# Binder notes: a 70-residue minibinder against a halocyanin domain

The target is a halocyanin domain protein from Halobacteriales; halocyanins are small blue copper proteins that carry electrons. The binder is a 70-residue helical minibinder.

Target sequence: MLAATGSAVAAALAGCLGGGGPSATSDDWEYLEDGPDYGGWFDDTGNFEGTVDWTGRDSVTIDVGAGDDGRLFAPPAVRVDAGTTITWEWSGAGGPHNVVAEDGSFDSGSSTASGDATYEYTPESTGTYRYVCVPHESMGMVGAVDVV

Starting binder sequence: LKEFYREFYKYQSEYYYRRYQETGNEQYYDMYLIFKKGYEEGLEKDYDYFYPEKDYQNNPEIRKIYERYQ

Backbone model:
Amino acid sequence: MLAATGSAVAAALAGCLGGGGPSATSDDWEYLEDGPDYGGWFDDTGNFEGTVDWTGRDSVTIDVGAGDDGRLFAPPAVRVDAGTTITWEWSGAGGPHNVVAEDGSFDSGSSTASGDATYEYTPESTGTYRYVCVPHESMGMVGAVDVV
Amino acid sequence: LKEFYREFYKYQSEYYYRRYQETGNEQYYDMYLIFKKGYEEGLEKDYDYFYPEKDYQNNPEIRKIYERYQ
């Protein structure tokens, strides 16, 4: 429904890959004690430590291409209120990335390696929404949004 | 080496074709085509989508392939 405005193709700045992406974790994140059970969804996702509690916020930001290899979403799992605007920001690390929900509810389109790309989605329905970076899902680049 | 990349590209192409069959999502078909081309043309490091020598430990099947040629 919402075509990704900007389609993850911002201006074509040649991505400058100095090293890895932004940090895969943050001391500022507060994890739910009793968040969703994702089953084995995050078994290969090295920065998964639980679901970050981002309820009560108007907007939040997830880094695309985080970690030493640039192959992570950071944070990988978040809880937000319905109506929260989620912005995925590409770091430019780790090659081409996209954001594609397993159920089709959001899809940033063609993957891009640009460090200037962003994608926004504002979920309106409660539920747990699993998503992937299609090019890198086989190596654990996956995420989830828990909408309450 | 060349044999590792050939087997790796074959594995990835089959993985993404299966995901295309499961989801109907053409982005998986596009990934299948990319890795199939890598397999058919004997490419080693022409794609930014996966660099097996950095990422091989993240997937047990890819790790098995990598270790076979060490």
């Amino acid at each position: 429904m919402l075509a990704a405005t900007g389609s993850a193709v911002a201006a074509a700045l040649a991505g400058c890959l100095g090293g890895g992406g932004p940090s895969a974790t943050s001391d500022d994140w507060e994890y739910l004690e009793d968040g969703p059970d994702y089953g084995g969804w995050f078994d290969d996702t090295g920065n998964f430590e639980g679901t970050v509690d981002w309820t009560g916020r108007d907007s939040v930001t997830i880094d695309v291409g985080a970690g030493d290899d640039g192959r992570l979403f950071a944070p990988p799992a978040v809880r937000v209120d319905a109506g929260t605007t989620i912005t995925w920001e590409w770091s430019g690390a780790g090659g081409p990335h996209n954001v594609v929900a397993e159920d089709g509810s959001f899809d940033s389109g063609s993957s891009t390696a640009s460090g200037d790309a962003t994608y926004e989605y504002t979920p309106e329905s409660t539920g747990t929404y699993r998503y992937v970076c299609v090019p890198h899902e086989s190596m654990g680049m996956v995420g989830a949004v828990d909408v309450v | 080496l060349k044999e590792f990349y050939r087997e790796f590209y074959k594995y990835q192409s089959e993985y993404y074709y299966r995901r295309y069959q499961e989801t109907g999502n053409e982005q998986y078909y596009d990934m299948y085509l990319i890795f199939k081309k890598g397999y058919e043309e004997g490419l080693e490091k022409d794609y930014d989508y996966f660099y097996p020598e950095k990422d091989y430990q993240n997937n047990p099947e890819i790790r098995k392939i990598y270790e076979r040629y060490q």

## The site

The binder sits mostly against target loops. One patch runs from V134 to M139, with P135, H136, E137 and S138 between. A second includes G94, G95, P96, N98 and V100, with E102 and D107 close by. R71 and D69 add a positive and a negative charge at another edge. The surface is therefore mixed: proline and methionine for packing, acids for charge pairing, and exposed backbone for hydrogen bonds.

In the starting design, helix 1 of the binder brings Y15, Y16 and R19 to V134, P135, E137, S138 and E102. Helix 2 brings Q27 to N98 and D107, Y28 to V134 and E137, and M31 to P135. The loop from D48 to F50 covers P96, P135 and M139, and D55 on helix 3 pairs with R71.

Both the structures and the outcomes below are computed, not measured: each complex is predicted, then judged at its binding interface. Each candidate is compared with the current lead, which at first is the starting design.

## Y15G, D48L

Y15G and D48L in the binder: likely a poorer binder than the current lead. In the lead, Y15 on helix 1 hydrogen-bonds to target E137 and packs against E137 and S138, while D48 in the loop rests on P96. The model cannot place either new residue reliably. Glycine has no side chain to replace the tyrosine's contacts, which may be part of the problem, but the two edits are not separated. The lead stays as it is.

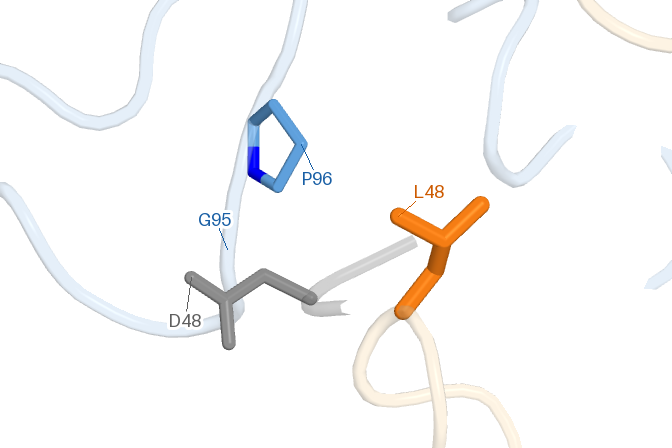
Close-up of D48L near target G95 and P96, with the old side chain in gray, the new one in orange and target residues in blue. Throughout, dashed lines are the polar contacts of just the one model drawn; the discussion ignores those that don't recur across predictions.

## Y15M

The Y15M variant binds the target worse, probably. This edit stands alone, so the loss belongs to position 15. The tyrosine's hydrogen bond to E137 and its packing there disappear, and M15 only grazes S138. Binder Y51 picks up packing on R71, which does not make up the difference. A likely reason is that flexible methionine replaces neither the aromatic ring nor the polar group. The lead is unchanged.

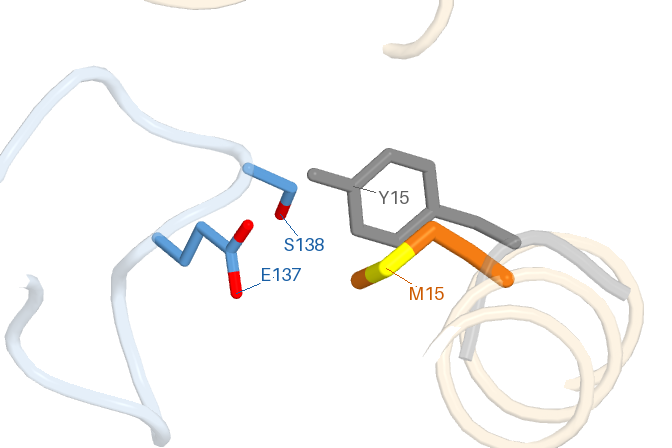
Close-up of Y15M beside target E137 and S138.

## Q27F

Binder with Q27F — a far weaker predicted hit than the current lead. Q27 on helix 2 hydrogen-bonds to target N98 and D107. Phenylalanine cannot make those bonds, and it is bulkier; either could explain the large drop. The model offers no dependable position for F27, so its actual contacts remain unknown. Q27 stays in the lead.

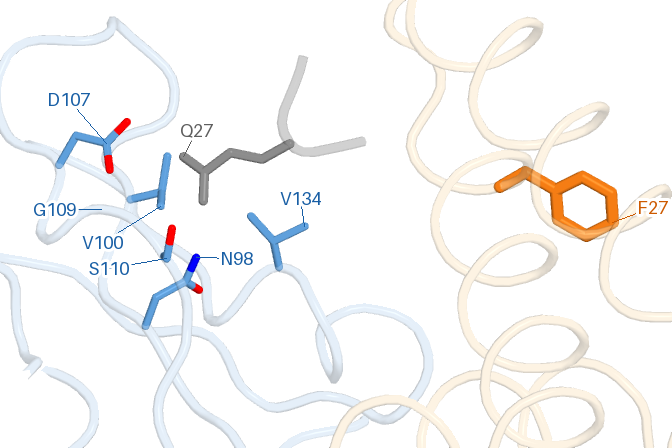
Close-up of Q27F, laid onto the earlier design's pose, with target N98, V100, D107, G109, S110 and V134.

## Y15R, N25W, D48E

Under Y15R, N25W and D48E, binding to the target is predicted to be far worse. Y15 and D48 have the contacts described above, and N25, in the loop between helices 1 and 2, just brushes V100 and D107. None of the three replacements is placed with confidence. Y15R gives up an aromatic ring and N25W adds a large one at a lightly used spot, but the blame cannot be divided among the edits. The lead does not change.

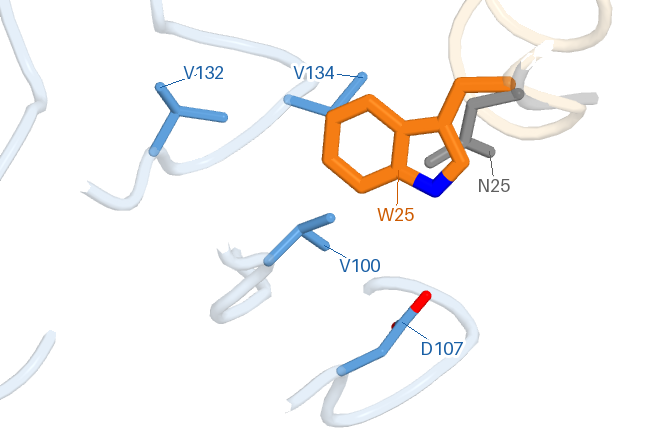
Close-up of N25W, laid onto the earlier design's pose, near target V100, D107, V132 and V134.

## Q27L, P52S

Q27L and P52S in the binder: likely a better binder than the current lead. L27 gives up the hydrogen bonds to N98 and D107 and packs instead on V100 and G109, a reasonable match for a greasy side chain. S52, in the loop before helix 3, comes only loosely near R71, where P52 had no steady contact.

The surroundings shift too. N25 now hydrogen-bonds to D107, and F50 packs on P96 and bonds to R71 through its backbone. In exchange, D48 leaves P96, Y49 leaves P135 and F50 leaves M139. Which edit helps is not resolved. Both carry forward, so the lead now has L27 and S52.

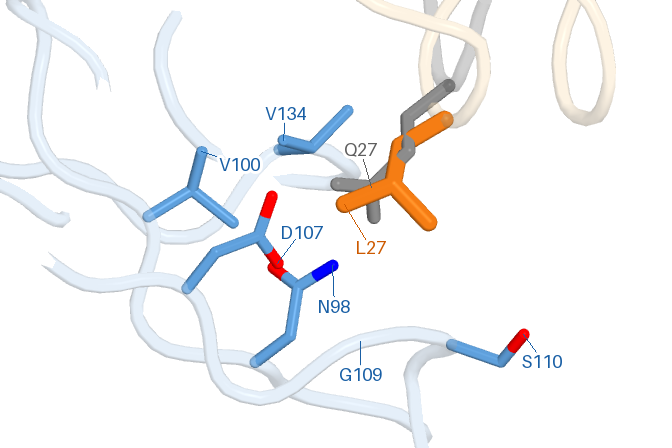
Close-up of Q27L with target N98, V100, D107, G109, S110 and V134.

## N58K

The N58K variant binds the target about equally, probably. N58 on helix 3 has no steady target contact in this lead. K58 forms a salt bridge with D69, a sensible pairing of opposite charges, yet the predicted outcome barely moves. The contacts do not show why the added bridge brings no gain. The edit is not carried forward, and the lead keeps N58.

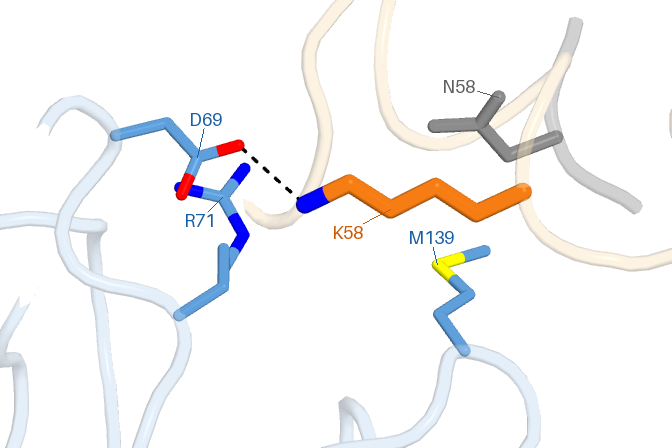
Close-up of N58K with target D69, R71 and M139.

## R19Y

Binder with R19Y — a far weaker predicted hit than the current lead. R19 on helix 1 forms salt bridges with two target acids, E102 and E137. Tyrosine is neutral at this position, so the loss of positive charge probably explains much of the fall. Y19 itself has no reliable modelled placement. R19 stays.

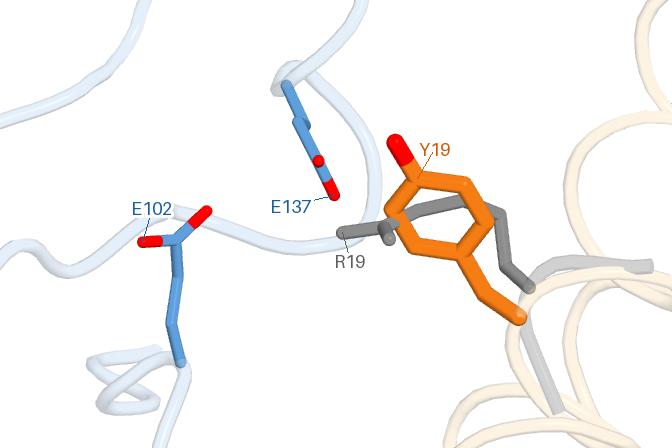
Close-up of R19Y facing target E102 and E137.

## Y16L, R19H

Under Y16L and R19H, binding to the target is predicted to be far worse. Y16 on helix 1 packs on V134, and its side chain hydrogen-bonds to the backbone of V134 and P135. Leucine can pack but cannot form those bonds, while histidine is a shorter and less dependable positive charge than arginine. Neither new residue settles into a trustworthy position, and the edits are not tested apart here. The lead keeps Y16 and R19.

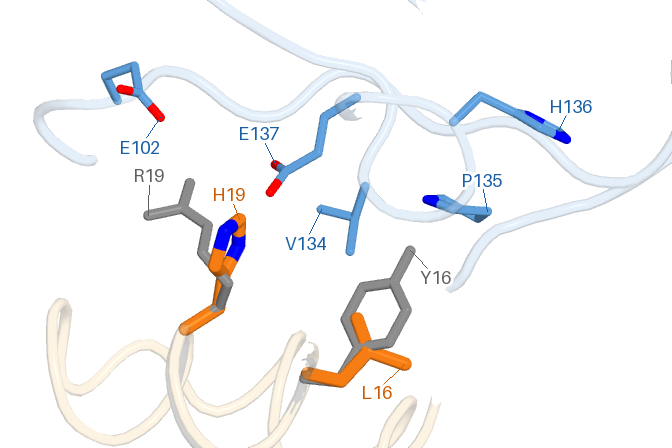
Close-up of Y16L and R19H, laid onto the earlier design's pose, with target E102, V134, P135, H136 and E137.

## Y15F, L27Q, N58K

Y15F, L27Q and N58K in the binder: likely a better binder than the current lead. F15 loses the hydrogen bond to E137 but packs on E137 and S138. Q27 returns and again bonds to N98 and D107 in place of packing on V100 and G109. K58 pairs with D69 and packs on M139, though it also lies near the like-charged R71.

Elsewhere, F8 packs on M139, Q12 hydrogen-bonds to S138 and R19 adds packing on E137. F50 gives up its contacts with P135 and H136, and K54 its salt bridge with D69. The gain probably reflects this broader set of contacts, but no single edit can claim it. All three carry forward; the lead now has F15, Q27, S52 and K58.

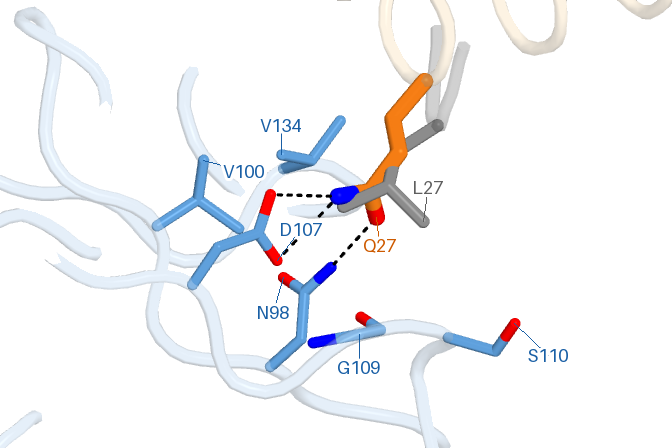
Close-up of L27Q with target N98, V100, D107, G109, S110 and V134.

## Y49R, K58L

The Y49R, K58L variant binds the target far worse, probably. Y49 in the loop packs between P96 and P135, and its backbone bonds to R71 and H136. R49 keeps only a faint touch on P96. L58 still packs on M139 but cannot pair with D69. F50 takes up contacts with P135 and H136, and Q27 packs on V134, without rescuing the design. Trading an aromatic ring for a charged chain beside prolines is a plausible cause, though K58L may contribute. The lead is unchanged.

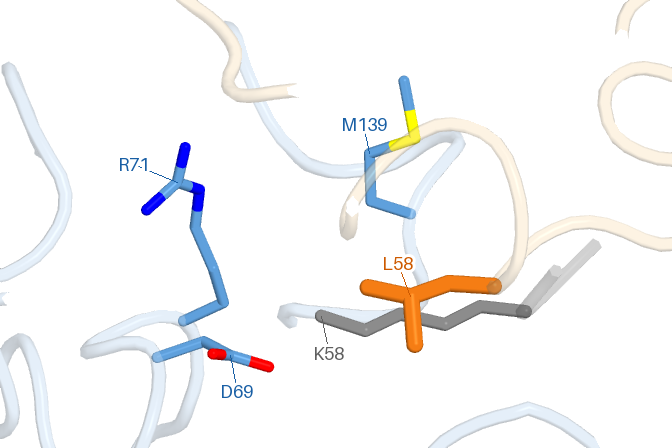
Close-up of K58L with target D69, R71 and M139.

## Y49F

Binder with Y49F — a stronger predicted hit than the current lead. The listed contacts are the same before and after: packing on P96 and P135, and backbone bonds to R71 and H136. The tyrosine's hydroxyl has no recorded partner, so a less polar ring may simply suit the prolines better. F49 carries forward and joins the lead.

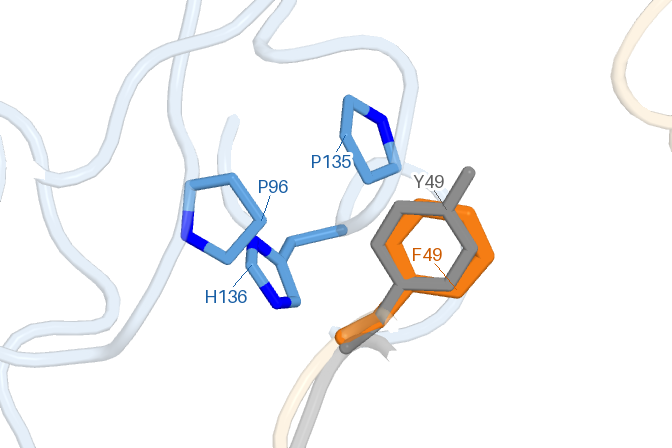
Close-up of Y49F with target P96, P135 and H136.

## Y16F, L33K, Y51F

Under Y16F, L33K and Y51F, binding to the target is predicted to be worse. F16 packs on V134 and P135, and F51 still packs on H136 and M139, but both lose side-chain hydrogen bonds to the target backbone. Position 33 on helix 2 has no steady contact in either version. The lost bonds are the likeliest reason, with the shares unresolved. The lead stays.

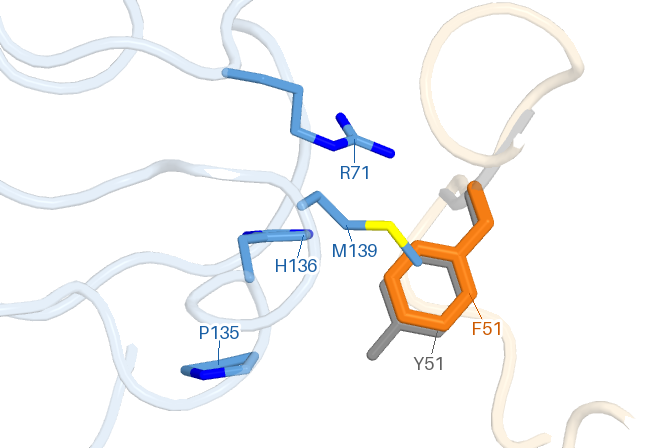
Close-up of Y51F, with the old binder laid onto the new pose, beside target R71, P135, H136 and M139.

## Y16F

Y16F in the binder: likely a poorer binder than the current lead. Alone, the edit removes the hydrogen bonds to the backbone of V134 and P135 while keeping the packing. The loop also rearranges: F49 loses P135 and its backbone bonds to R71 and H136, and F50 takes over at P96, P135 and H136. The missing hydroxyl is the simplest explanation. Y16 stays.

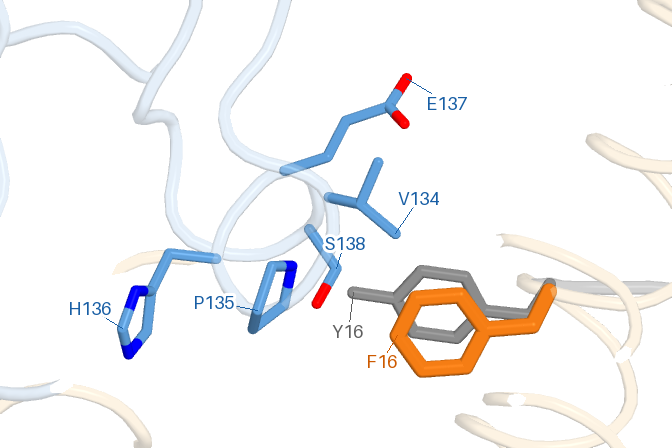
Close-up of Y16F with target V134, P135, H136, E137 and S138.

## R19N, Q27K, D55E

The R19N, Q27K, D55E variant binds the target far worse, probably. R19 pairs with E102 and E137, Q27 bonds to N98 and D107, and D55 on helix 3 pairs with R71 and packs on M139. None of the replacements has a confident placement. Losing R19's positive charge opposite two acids is a likely contributor, but the three edits are not separated. The lead keeps all three original residues.

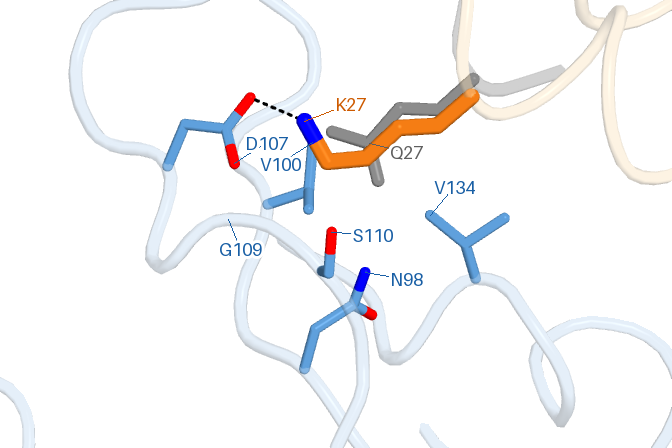
Close-up of Q27K with target N98, V100, D107, G109, S110 and V134.

## Y51F

Binder with Y51F — a weaker predicted hit than the current lead. Y51 in the loop packs on H136 and M139, and its side chain hydrogen-bonds to the backbone of P135. F51 keeps the packing and loses the bond, which probably accounts for the result. K58 also moves away from R71, a like-charge contact whose loss should not hurt. Y51 stays.

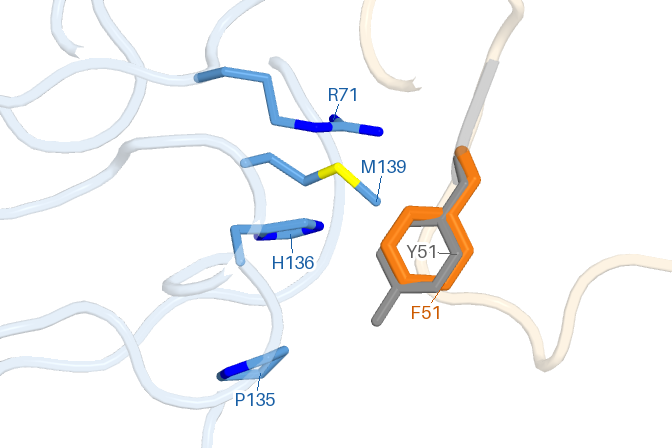
Close-up of Y51F with target R71, P135, H136 and M139.

## Y16F, Y51F

Under Y16F and Y51F, binding to the target is predicted to be worse. Both rings still pack, F16 on V134 and F51 on H136 and M139, but neither can make its former hydrogen bond to the target backbone. This fits the single edits, each of which is also predicted to weaken binding. The lead is unchanged.

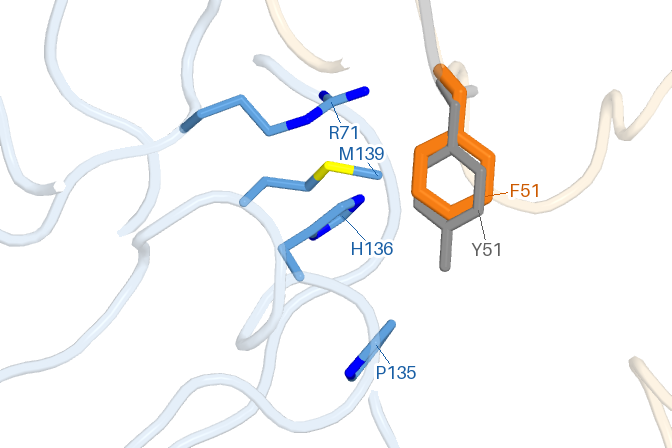
Close-up of Y51F, made together with Y16F, beside target R71, P135, H136 and M139.

## The best design

The overall best is the lead set by Y49F. It differs from the starting design by Y15F, Y49F, P52S and N58K, and is predicted to be a far better binder than that design.

Final binder sequence: LKEFYREFYKYQSEFYYRRYQETGNEQYYDMYLIFKKGYEEGLEKDYDFFYSEKDYQKNPEIRKIYERYQ

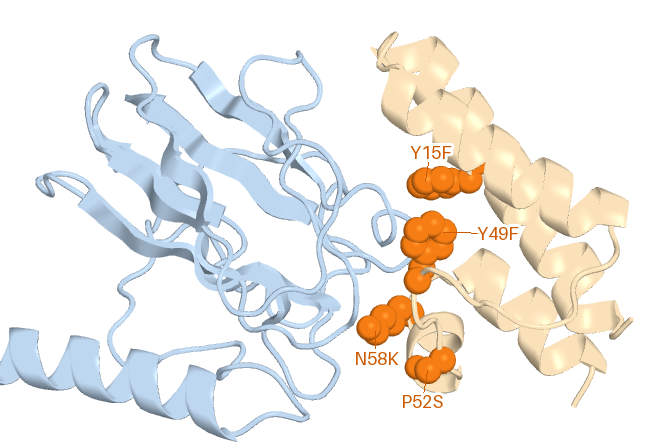
The whole final complex, target in pale blue and binder in pale orange, with the side chains that differ from the start shown as orange spheres.

## What this target wants from a binder

The predictions favor an aromatic, hydrogen-bonding side chain at binder positions 16 and 51. Tyrosine packs at both and reaches the target backbone around V134 and P135; phenylalanine keeps the ring, yet is predicted to be worse at each position when tested alone. Position 49 differs. It lies against P96 and P135 with no recorded job for a hydroxyl, and phenylalanine is favored there.

Position 19 wants arginine, facing E102 and E137. Tyrosine alone is predicted to be far worse, and the histidine and asparagine candidates, though mixed with other edits, agree.

Position 15 seems to want an aromatic ring against E137 and S138. Methionine alone does worse, while phenylalanine appears in a winning combination, so its own share is unknown. Position 27 is less settled: glutamine and leucine both appear in winning combinations, but phenylalanine alone is strongly disfavored.

Lysine at 58 can pair with D69, but alone it makes no clear difference. D55, paired with R71, is best left in place, though its only replacement was tested alongside other edits. Above all, the predictions advise against removing the positive charge at 19, or trading away the tyrosine hydroxyls that reach the target's backbone.